# Fitting a minibinder to a fungal SET domain

How does a small helical protein grip a surface that mixes long, charged arginines with small hydrophobic patches and exposed backbone? Polar groups give up their water when an interface closes over them, so they need new partners, while nonpolar groups need a close fit.

The target here is a SET domain-containing protein from Pezizomycotina, and the binder has 86 residues. All structures and changes in binding described below come from computation, and none has been checked by experiment.

Target sequence: MSGRSKSLEGAGVLDDSATADTRPPPDDEQRSRSRHIALSRVSGLQLRLDTPKGRGVFATQRIASGTVVDICPVLILSQTDNELVSQTALYHYSYNWPVQQPDGRIVQHQAIIFGLGSMFNHSTRDQNVVWRRDLEAQTVVYTALRDIQAGEELCISYGSNLWFEDADETTDVPESETDLLESIEIGG

Starting binder: MFEELVKYYNQANRIYGMMAFGGLGEPTYEEQRDIYIAKQLIFEIIDLIKKGEDTSELLKELKELLKKVEGYLEKKILEKIAKERQ

Backbone model:
Amino acid sequence: MSGRSKSLEGAGVLDDSATADTRPPPDDEQRSRSRHIALSRVSGLQLRLDTPKGRGVFATQRIASGTVVDICPVLILSQTDNELVSQTALYHYSYNWPVQQPDGRIVQHQAIIFGLGSMFNHSTRDQNVVWRRDLEAQTVVYTALRDIQAGEELCISYGSNLWFEDADETTDVPESETDLLESIEIGG
Amino acid sequence: MFEELVKYYNQANRIYGMMAFGGLGEPTYEEQRDIYIAKQLIFEIIDLIKKGEDTSELLKELKELLKKVEGYLEKKILEKIAKERQ
Repeated sequence: MSGRSKSLEGAGVLDDSATADTRPPPDDEQRSRSRHIALSRVSGLQLRLDTPKGRGVFATQRIASGTVVDICPVLILSQTDNELVSQTALYHYSYNWPVQQPDGRIVQHQAIIFGLGSMFNHSTRDQNVVWRRDLEAQTVVYTALRDIQAGEELCISYGSNLWFEDADETTDVPESETDLLESIEIGG
Repeated sequence: MFEELVKYYNQANRIYGMMAFGGLGEPTYEEQRDIYIAKQLIFEIIDLIKKGEDTSELLKELKELLKKVEGYLEKKILEKIAKERQ
């Protein structure tokens, strides 16, 4: 198998099959940035493989509150693709994505997140990262909610409907108060 | 006290869910952070209860913050209603 990765995009992104990696320092001020999406990832992140939850992302240095941790591009799936993906484990890594139609209606699609976004684990009590869609850029932006110390895991919340499925969350919190909090309705 | 805290936690979650999944527009980082802080205050109050320490300052902060967060939701609802009448 050749090591050359040929892009799957068919439209919108012109990356000739010839030399995908030319380079150069983008002409970062001038050139019409309108055709480029700036991505960023904070330094000091480490993927650890052997946590109780499997893989997880950890800070190796302090990350200040408000820091953008990662900007992840997404692949927005068609309805046909949604149906196929829903039969696979990949569906569990998908996000709801509102797509505006030409007539102005909003239709919900699923989107697959590329980058660290699929690697963050969930924690209700220890959440320290929030995610937010950038619909125009077709990215998800992850931002630190508080100062994160070296050695801490970066955790998100999957949203309001995780209340009945988060077994890891129950093992991380003292049981007497958590029994009460586990009974609360999350997500409404 | 814990029953009251559960009600506050559910309130914060409902507000977030209505914004993020209820079609009211993407919540801003500031809105998301204020909701998060409210949830964290609840956990801090639980910790104070475990230590037998006074909770009145944090409970006051929590109530004030929840009022602010309700205001975010009210604003988004009013904006949606205004758009639908155009």

Mutations always refer to the binder. Each variant is built on, and compared with, the parent sequence, meaning the best design up to that point.

## F21D

F21D outperforms the starting design in silico. Phe21, in the first helix, packs against target Gly159, whereas Asp21 forms a salt bridge with target Arg133 as the binder shifts. Pairing a carboxylate with that arginine plausibly offers more than resting a ring on glycine, even though binder Phe2 and Tyr9 each give up some packing. F21D joins the parent sequence.

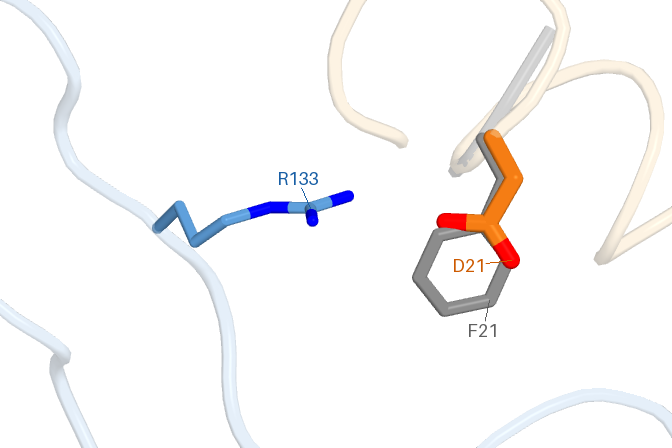
F21D beside target Arg133, with the old side chain in gray, the new one in orange and target residues in blue. These views use one predicted model apiece and draw its polar contacts as dashes; only those that persist from model to model count as bonds in the text.

## Y36F

Y36F is expected to hurt binding badly. Tyr36, in the second helix, packs against target Gln127 and Leu145 and hydrogen bonds to the Gln127 backbone. Phenylalanine keeps the packing but lacks the hydroxyl, and the binder shifts. The position appears to need a polar group on its ring, so tyrosine stays.

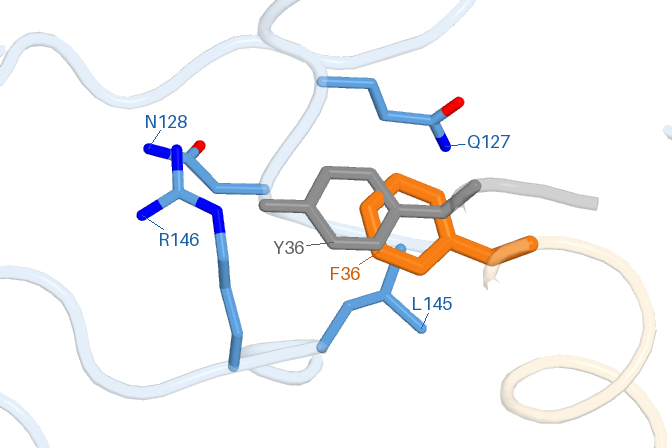
Y36F with target Gln127, Asn128, Leu145 and Arg146.

## P27G

P27G makes essentially no predicted difference. Pro27, in the loop between the first two helices, only grazes target Arg132, while Gly27 hydrogen bonds to it through the backbone. The extra flexibility of glycine may offset that gain. The parent sequence keeps proline.

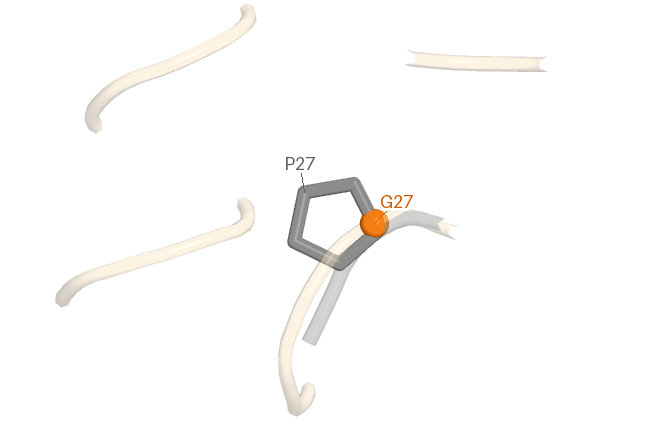
P27G, with no target residue near enough to be drawn.

## N13Y+Y16S+Q32I

This variant underperforms by a wide margin in silico and is dropped. Tyr13 loses the contact Asn13 makes with target Ser160, and Ser16 trades packing on target Gly159 for packing and a hydrogen bond with Trp163. Ile32 adds packing on target Arg132 but cannot make glutamine's hydrogen bond to the Trp131 backbone.

Elsewhere, binder Ala20 and Glu26 lose hydrogen bonds to target Arg133, and binder Arg33 loses its bond to Leu145. These losses may explain the result, but no single mutation can be blamed.

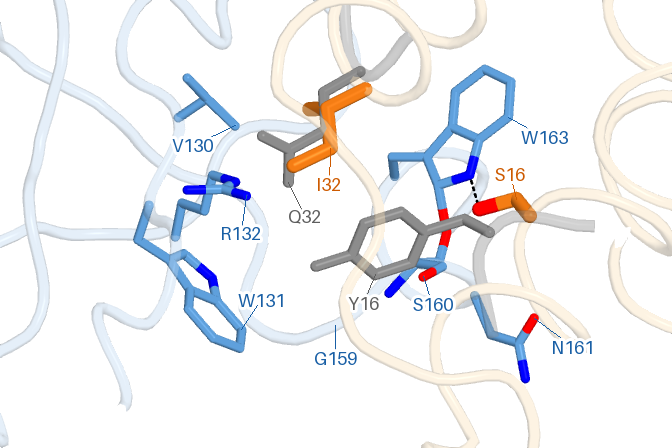
Q32I and Y16S with target residues including Val130, Trp131, Arg132, Gly159 and Trp163.

## Y16I

Y16I performs about level with the parent sequence in silico and is not adopted. Tyr16 rests on target Gly159, while isoleucine only brushes Ser160, suggesting that this ring contributes little. Binder Tyr36 also loses its hydrogen bond to target Gln127 in the shifted model, a caution against reading too much into any one modelled bond.

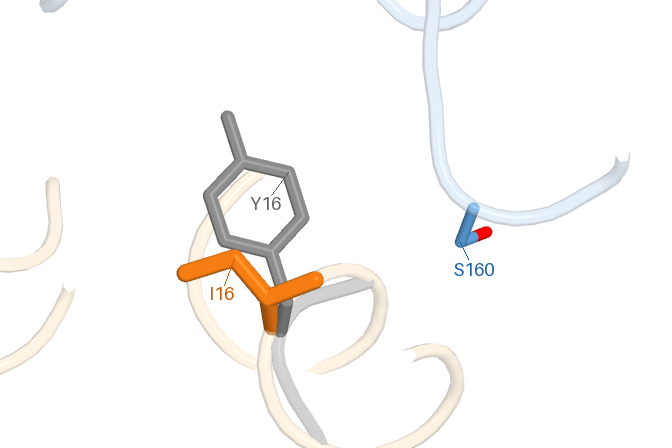
Y16I beside target Ser160.

## P27L+T28P+E74P

Together, these mutations are expected to hurt, and none is kept. Positions 27 and 28 skim target Arg132 both before and after, and position 74, in the third helix, makes no lasting target contact. Binder Gln40, however, loses its hydrogen bond to the target's Arg125 backbone. Moving a proline within the loop and putting another into a helix could distort the binder.

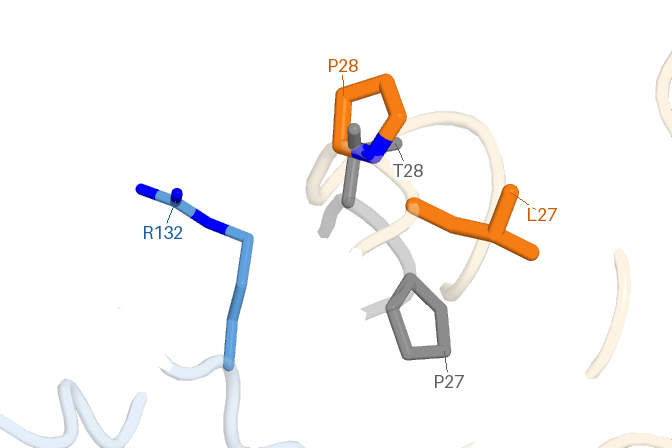
P27L and T28P beside target Arg132.

## P27W+F43H+L73M

The combination underperforms severely in silico and is discarded. No reliable bound arrangement emerges, so only the old contacts can be described. Pro27 lies at the edge of target Arg132, Phe43 packs against target Thr124, Arg125 and Trp163, and Leu73 has no stable target contact. Crowding at the loop or weaker packing by the more polar histidine could each contribute.

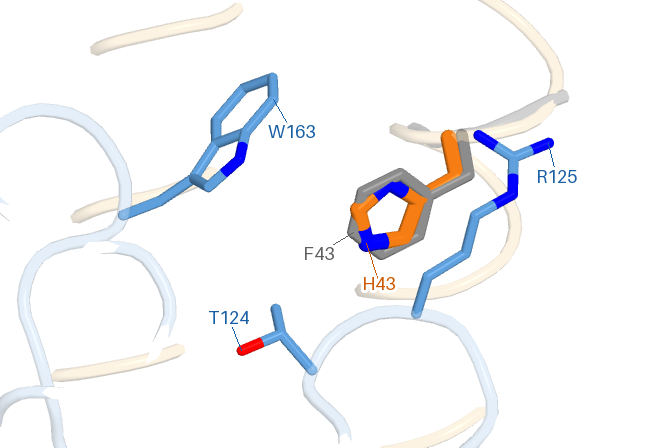
F43H with target Thr124, Arg125 and Trp163.

## R33E

R33E is expected to hurt greatly, leaving the binder's placement uncertain. Arg33, in the second helix, packs against target Leu145 and hydrogen bonds to its backbone. A backbone carbonyl needs a hydrogen bond donor, which arginine supplies and charged glutamate cannot. That mismatch is a likely cause, and the mutation is rejected.

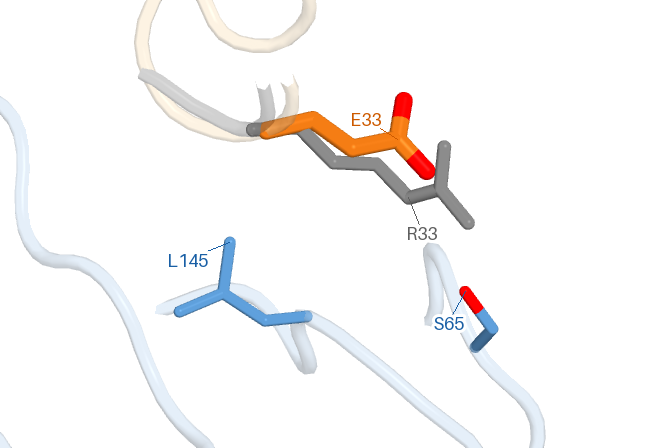
R33E with target Ser65 and Leu145.

## E26D

E26D underperforms in silico and is left out. Like Glu26, the shorter Asp26 forms a salt bridge with target Arg133 and bonds to its backbone, and it even adds a hydrogen bond to Arg132. But binder Arg33 loses its bond to target Leu145, and Tyr36 pulls away from target Gln127. Glutamate's extra methylene may let the loop reach its partner without displacing the second helix.

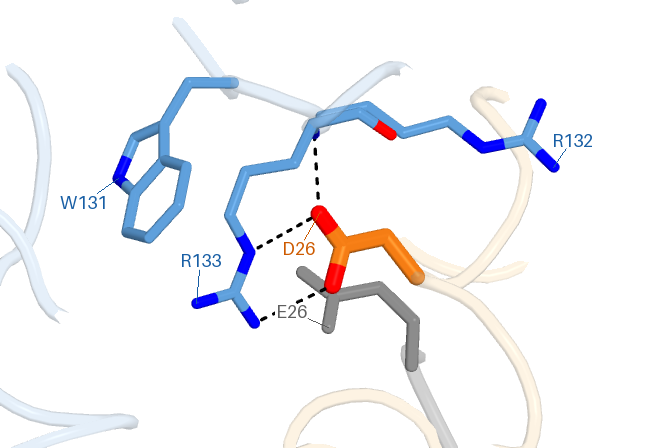
E26D with target Trp131, Arg132 and Arg133.

## M18N+Y29W+R33M

A large predicted loss follows these mutations, so the parent sequence stands. Position 18 has no lasting target contact either way. Trp29 retains tyrosine's packing on target Val130 and Thr143 and adds Leu145, but loses the hydrogen bond to the Ala144 backbone. Met33 likewise packs on target Leu145 without bonding to it. Packing alone seems a poor substitute here, although the mutations' effects cannot be separated.

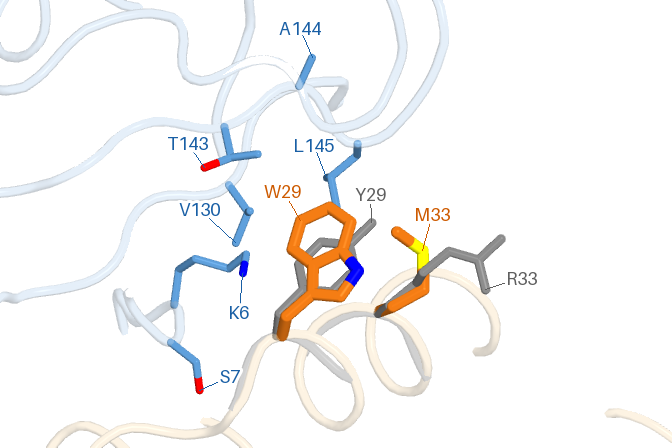
Y29W and R33M with target residues including Val130, Thr143, Ala144 and Leu145.

## L5M+R14A+D47Q

In silico, this variant underperforms heavily and is set aside. The model cannot place it with confidence. Leu5 and Arg14 make no steady target contacts in the parent sequence, but Asp47 forms a salt bridge with target Arg125, which neutral glutamine cannot reproduce. The lost charge is a natural suspect, though changes within the first helix may also matter.

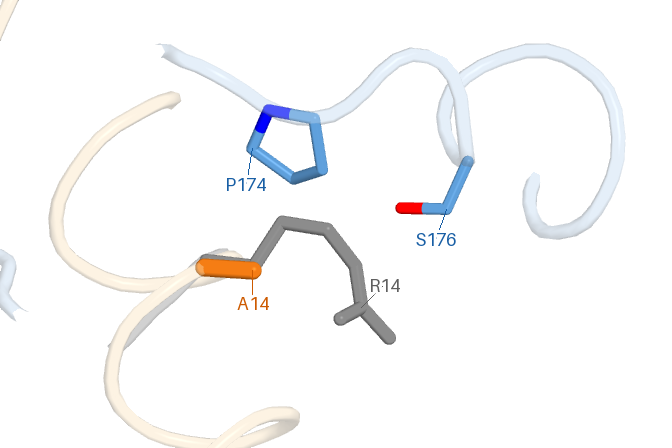
R14A near target Pro174 and Ser176.

## Q40S+I46M+E74Y

These mutations are expected to hurt substantially and are not retained. The complex is again too uncertain to interpret. Of the original residues, only Gln40 consistently engages the target, hydrogen bonding to the Arg125 backbone. Serine may be too short to span that gap, but it is not tested alone.

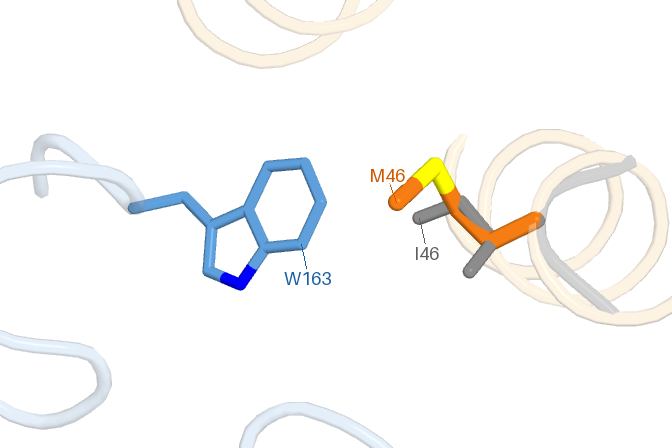
I46M near target Trp163.

## P27W

Alone, P27W underperforms drastically in silico, and proline stays. There is no credible bound model. Pro27 scarcely meets target Arg132, so lost contacts explain little. Since glycine is tolerated, the bulky indole may crowd the interface or disturb the loop. This mutation could account for the result of P27W+F43H+L73M, leaving the effect of F43H unknown.

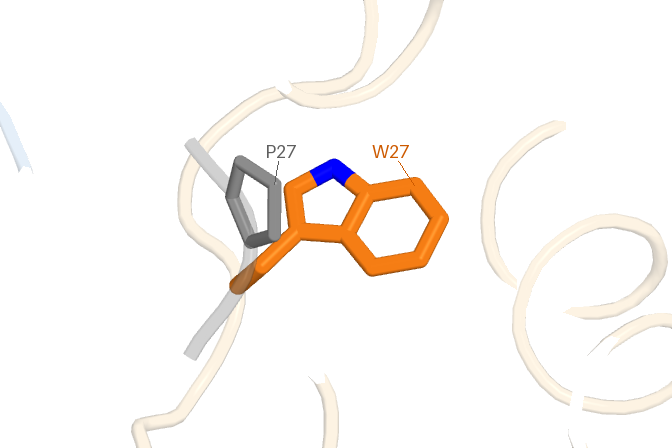
P27W, with no target residue within drawing range.

## Y29T+R33D+L73S

Binding is expected to suffer greatly, and the variant goes no further. No dependable complex is predicted. Threonine probably lacks the reach of Tyr29 across target Val130 and Thr143 to Ala144, and Asp33, like glutamate, offers no donor for the target's Leu145 backbone. Leu73 has no regular target contact, but replacing it with serine might loosen the binder's fold.

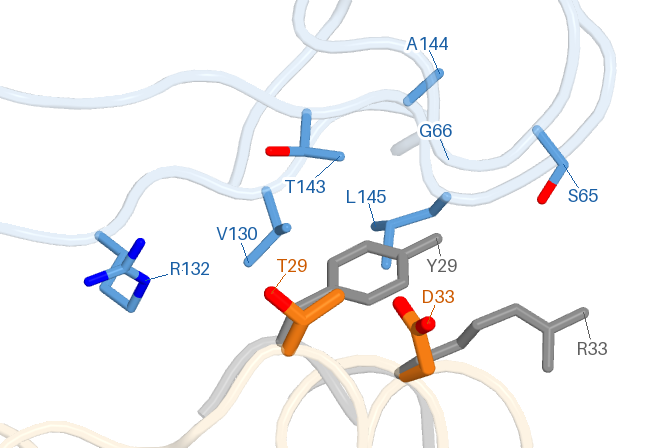
Y29T and R33D with target residues including Val130, Thr143, Ala144 and Leu145.

## R33P

R33P falls far behind the parent sequence in silico and is rejected. Its position on the target is unresolved. Proline cannot replace arginine's hydrogen bond to target Leu145, and it also tends to kink helices, so both the contact and its support may be lost.

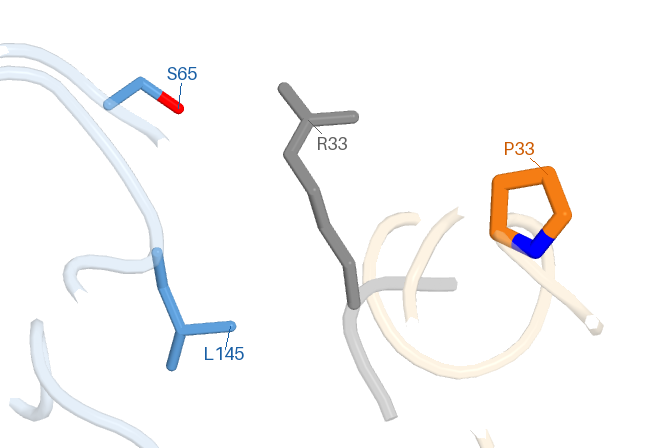
R33P with target Ser65 and Leu145.

## Y36W

Y36W is expected to help. Tryptophan preserves the packing on target Gln127 and Leu145 and the hydrogen bond to the Gln127 backbone, while extending onto Arg146. Binder Tyr29 also gains packing on target Gly66. Read alongside Y36F, this suggests that the site favors an aromatic hydrogen bond donor, with the indole NH standing in for the hydroxyl. Y36W enters the parent sequence alongside F21D.

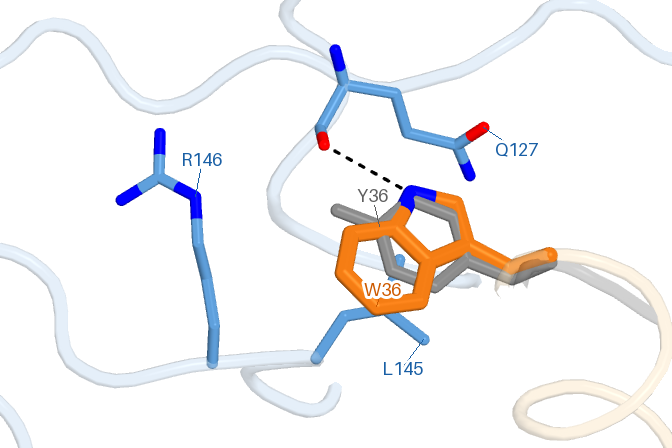
Y36W with target Gln127, Leu145 and Arg146.

## Q32L+R33H+I46V

This variant outperforms the updated parent sequence in silico. Leu32 gives up the hydrogen bond to target Trp131 and packs on Val130 and Arg132. His33 keeps both the packing and the backbone bond at target Leu145, suggesting that a donor can serve without arginine's full charge. Val46 withdraws from target Leu181 and just grazes Ile184.

As the binder shifts, Asp21 exchanges its salt bridge for a hydrogen bond to target Gln108 and a backbone bond to Arg133. Binder Glu26 loses its packing on target Arg132 and its bond to the Arg133 backbone, but gains packing on Leu135. All three mutations are carried forward, with the credit undivided.

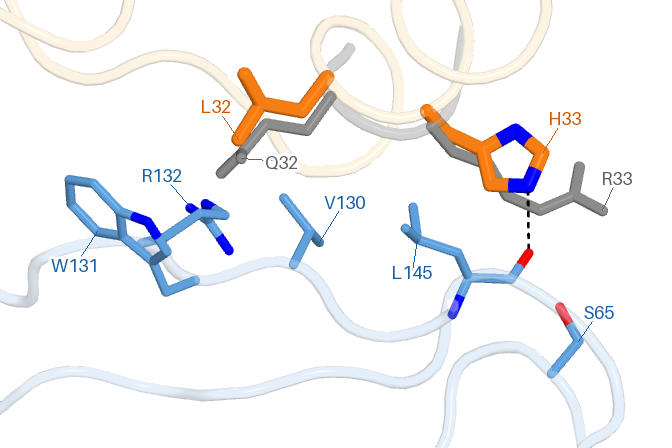
Q32L and R33H with target Ser65, Val130, Trp131, Arg132 and Leu145.

## D47W

D47W is expected to hurt sharply and is not kept. The model finds no convincing way to seat the binder. Tryptophan removes the salt bridge between Asp47 and target Arg125 and adds considerable bulk. Together with the D47Q-containing variant, this points to a preference for negative charge here.

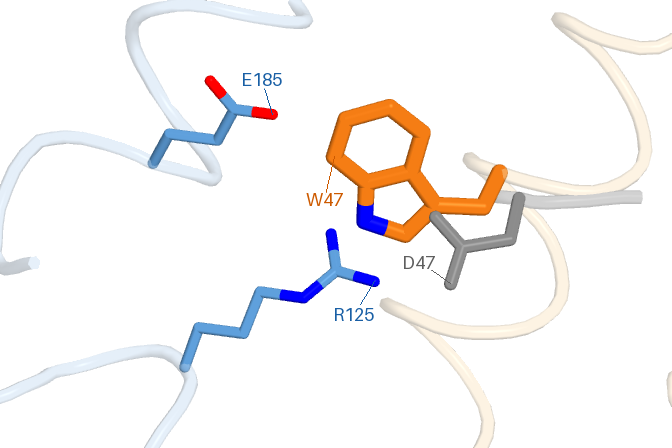
D47W with target Arg125 and Glu185.

## The resulting design

The best design overall carries F21D+Q32L+R33H+Y36W+I46V. It far outperforms the starting binder in silico, and its interface is predicted with confidence.

Final binder: MFEELVKYYNQANRIYGMMADGGLGEPTYEELHDIWIAKQLIFEIVDLIKKGEDTSELLKELKELLKKVEGYLEKKILEKIAKERQ

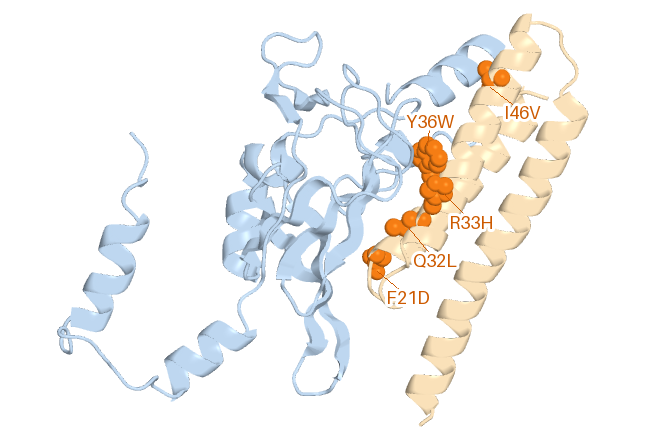
The whole final complex, with the target in pale blue, the binder in pale orange and side chains that differ from the start as orange spheres.

## What this target wants

The predictions favor a second helix that combines packing with hydrogen bonds to the target's backbone. Binder Tyr29 reaches Ala144, histidine or arginine at 33 reaches Leu145, an aromatic donor at 36 (preferably tryptophan) reaches Gln127, and Gln40 reaches Arg125. Binder Leu32 covers target Val130 and Arg132, and Phe43 covers Thr124, Arg125 and Ile184. Support for positions 29, 32, 40 and 43 is less direct, since they change only in combinations.

Acidic side chains are favored around this core: Asp21 near target Gln108 and Arg133, the longer Glu26 against Arg133, and Asp47 against Arg125. The predictions argue against acids or proline at 33, a ring without a donor at 36, tryptophan at 27, shortening Glu26 and removing the charge at 47.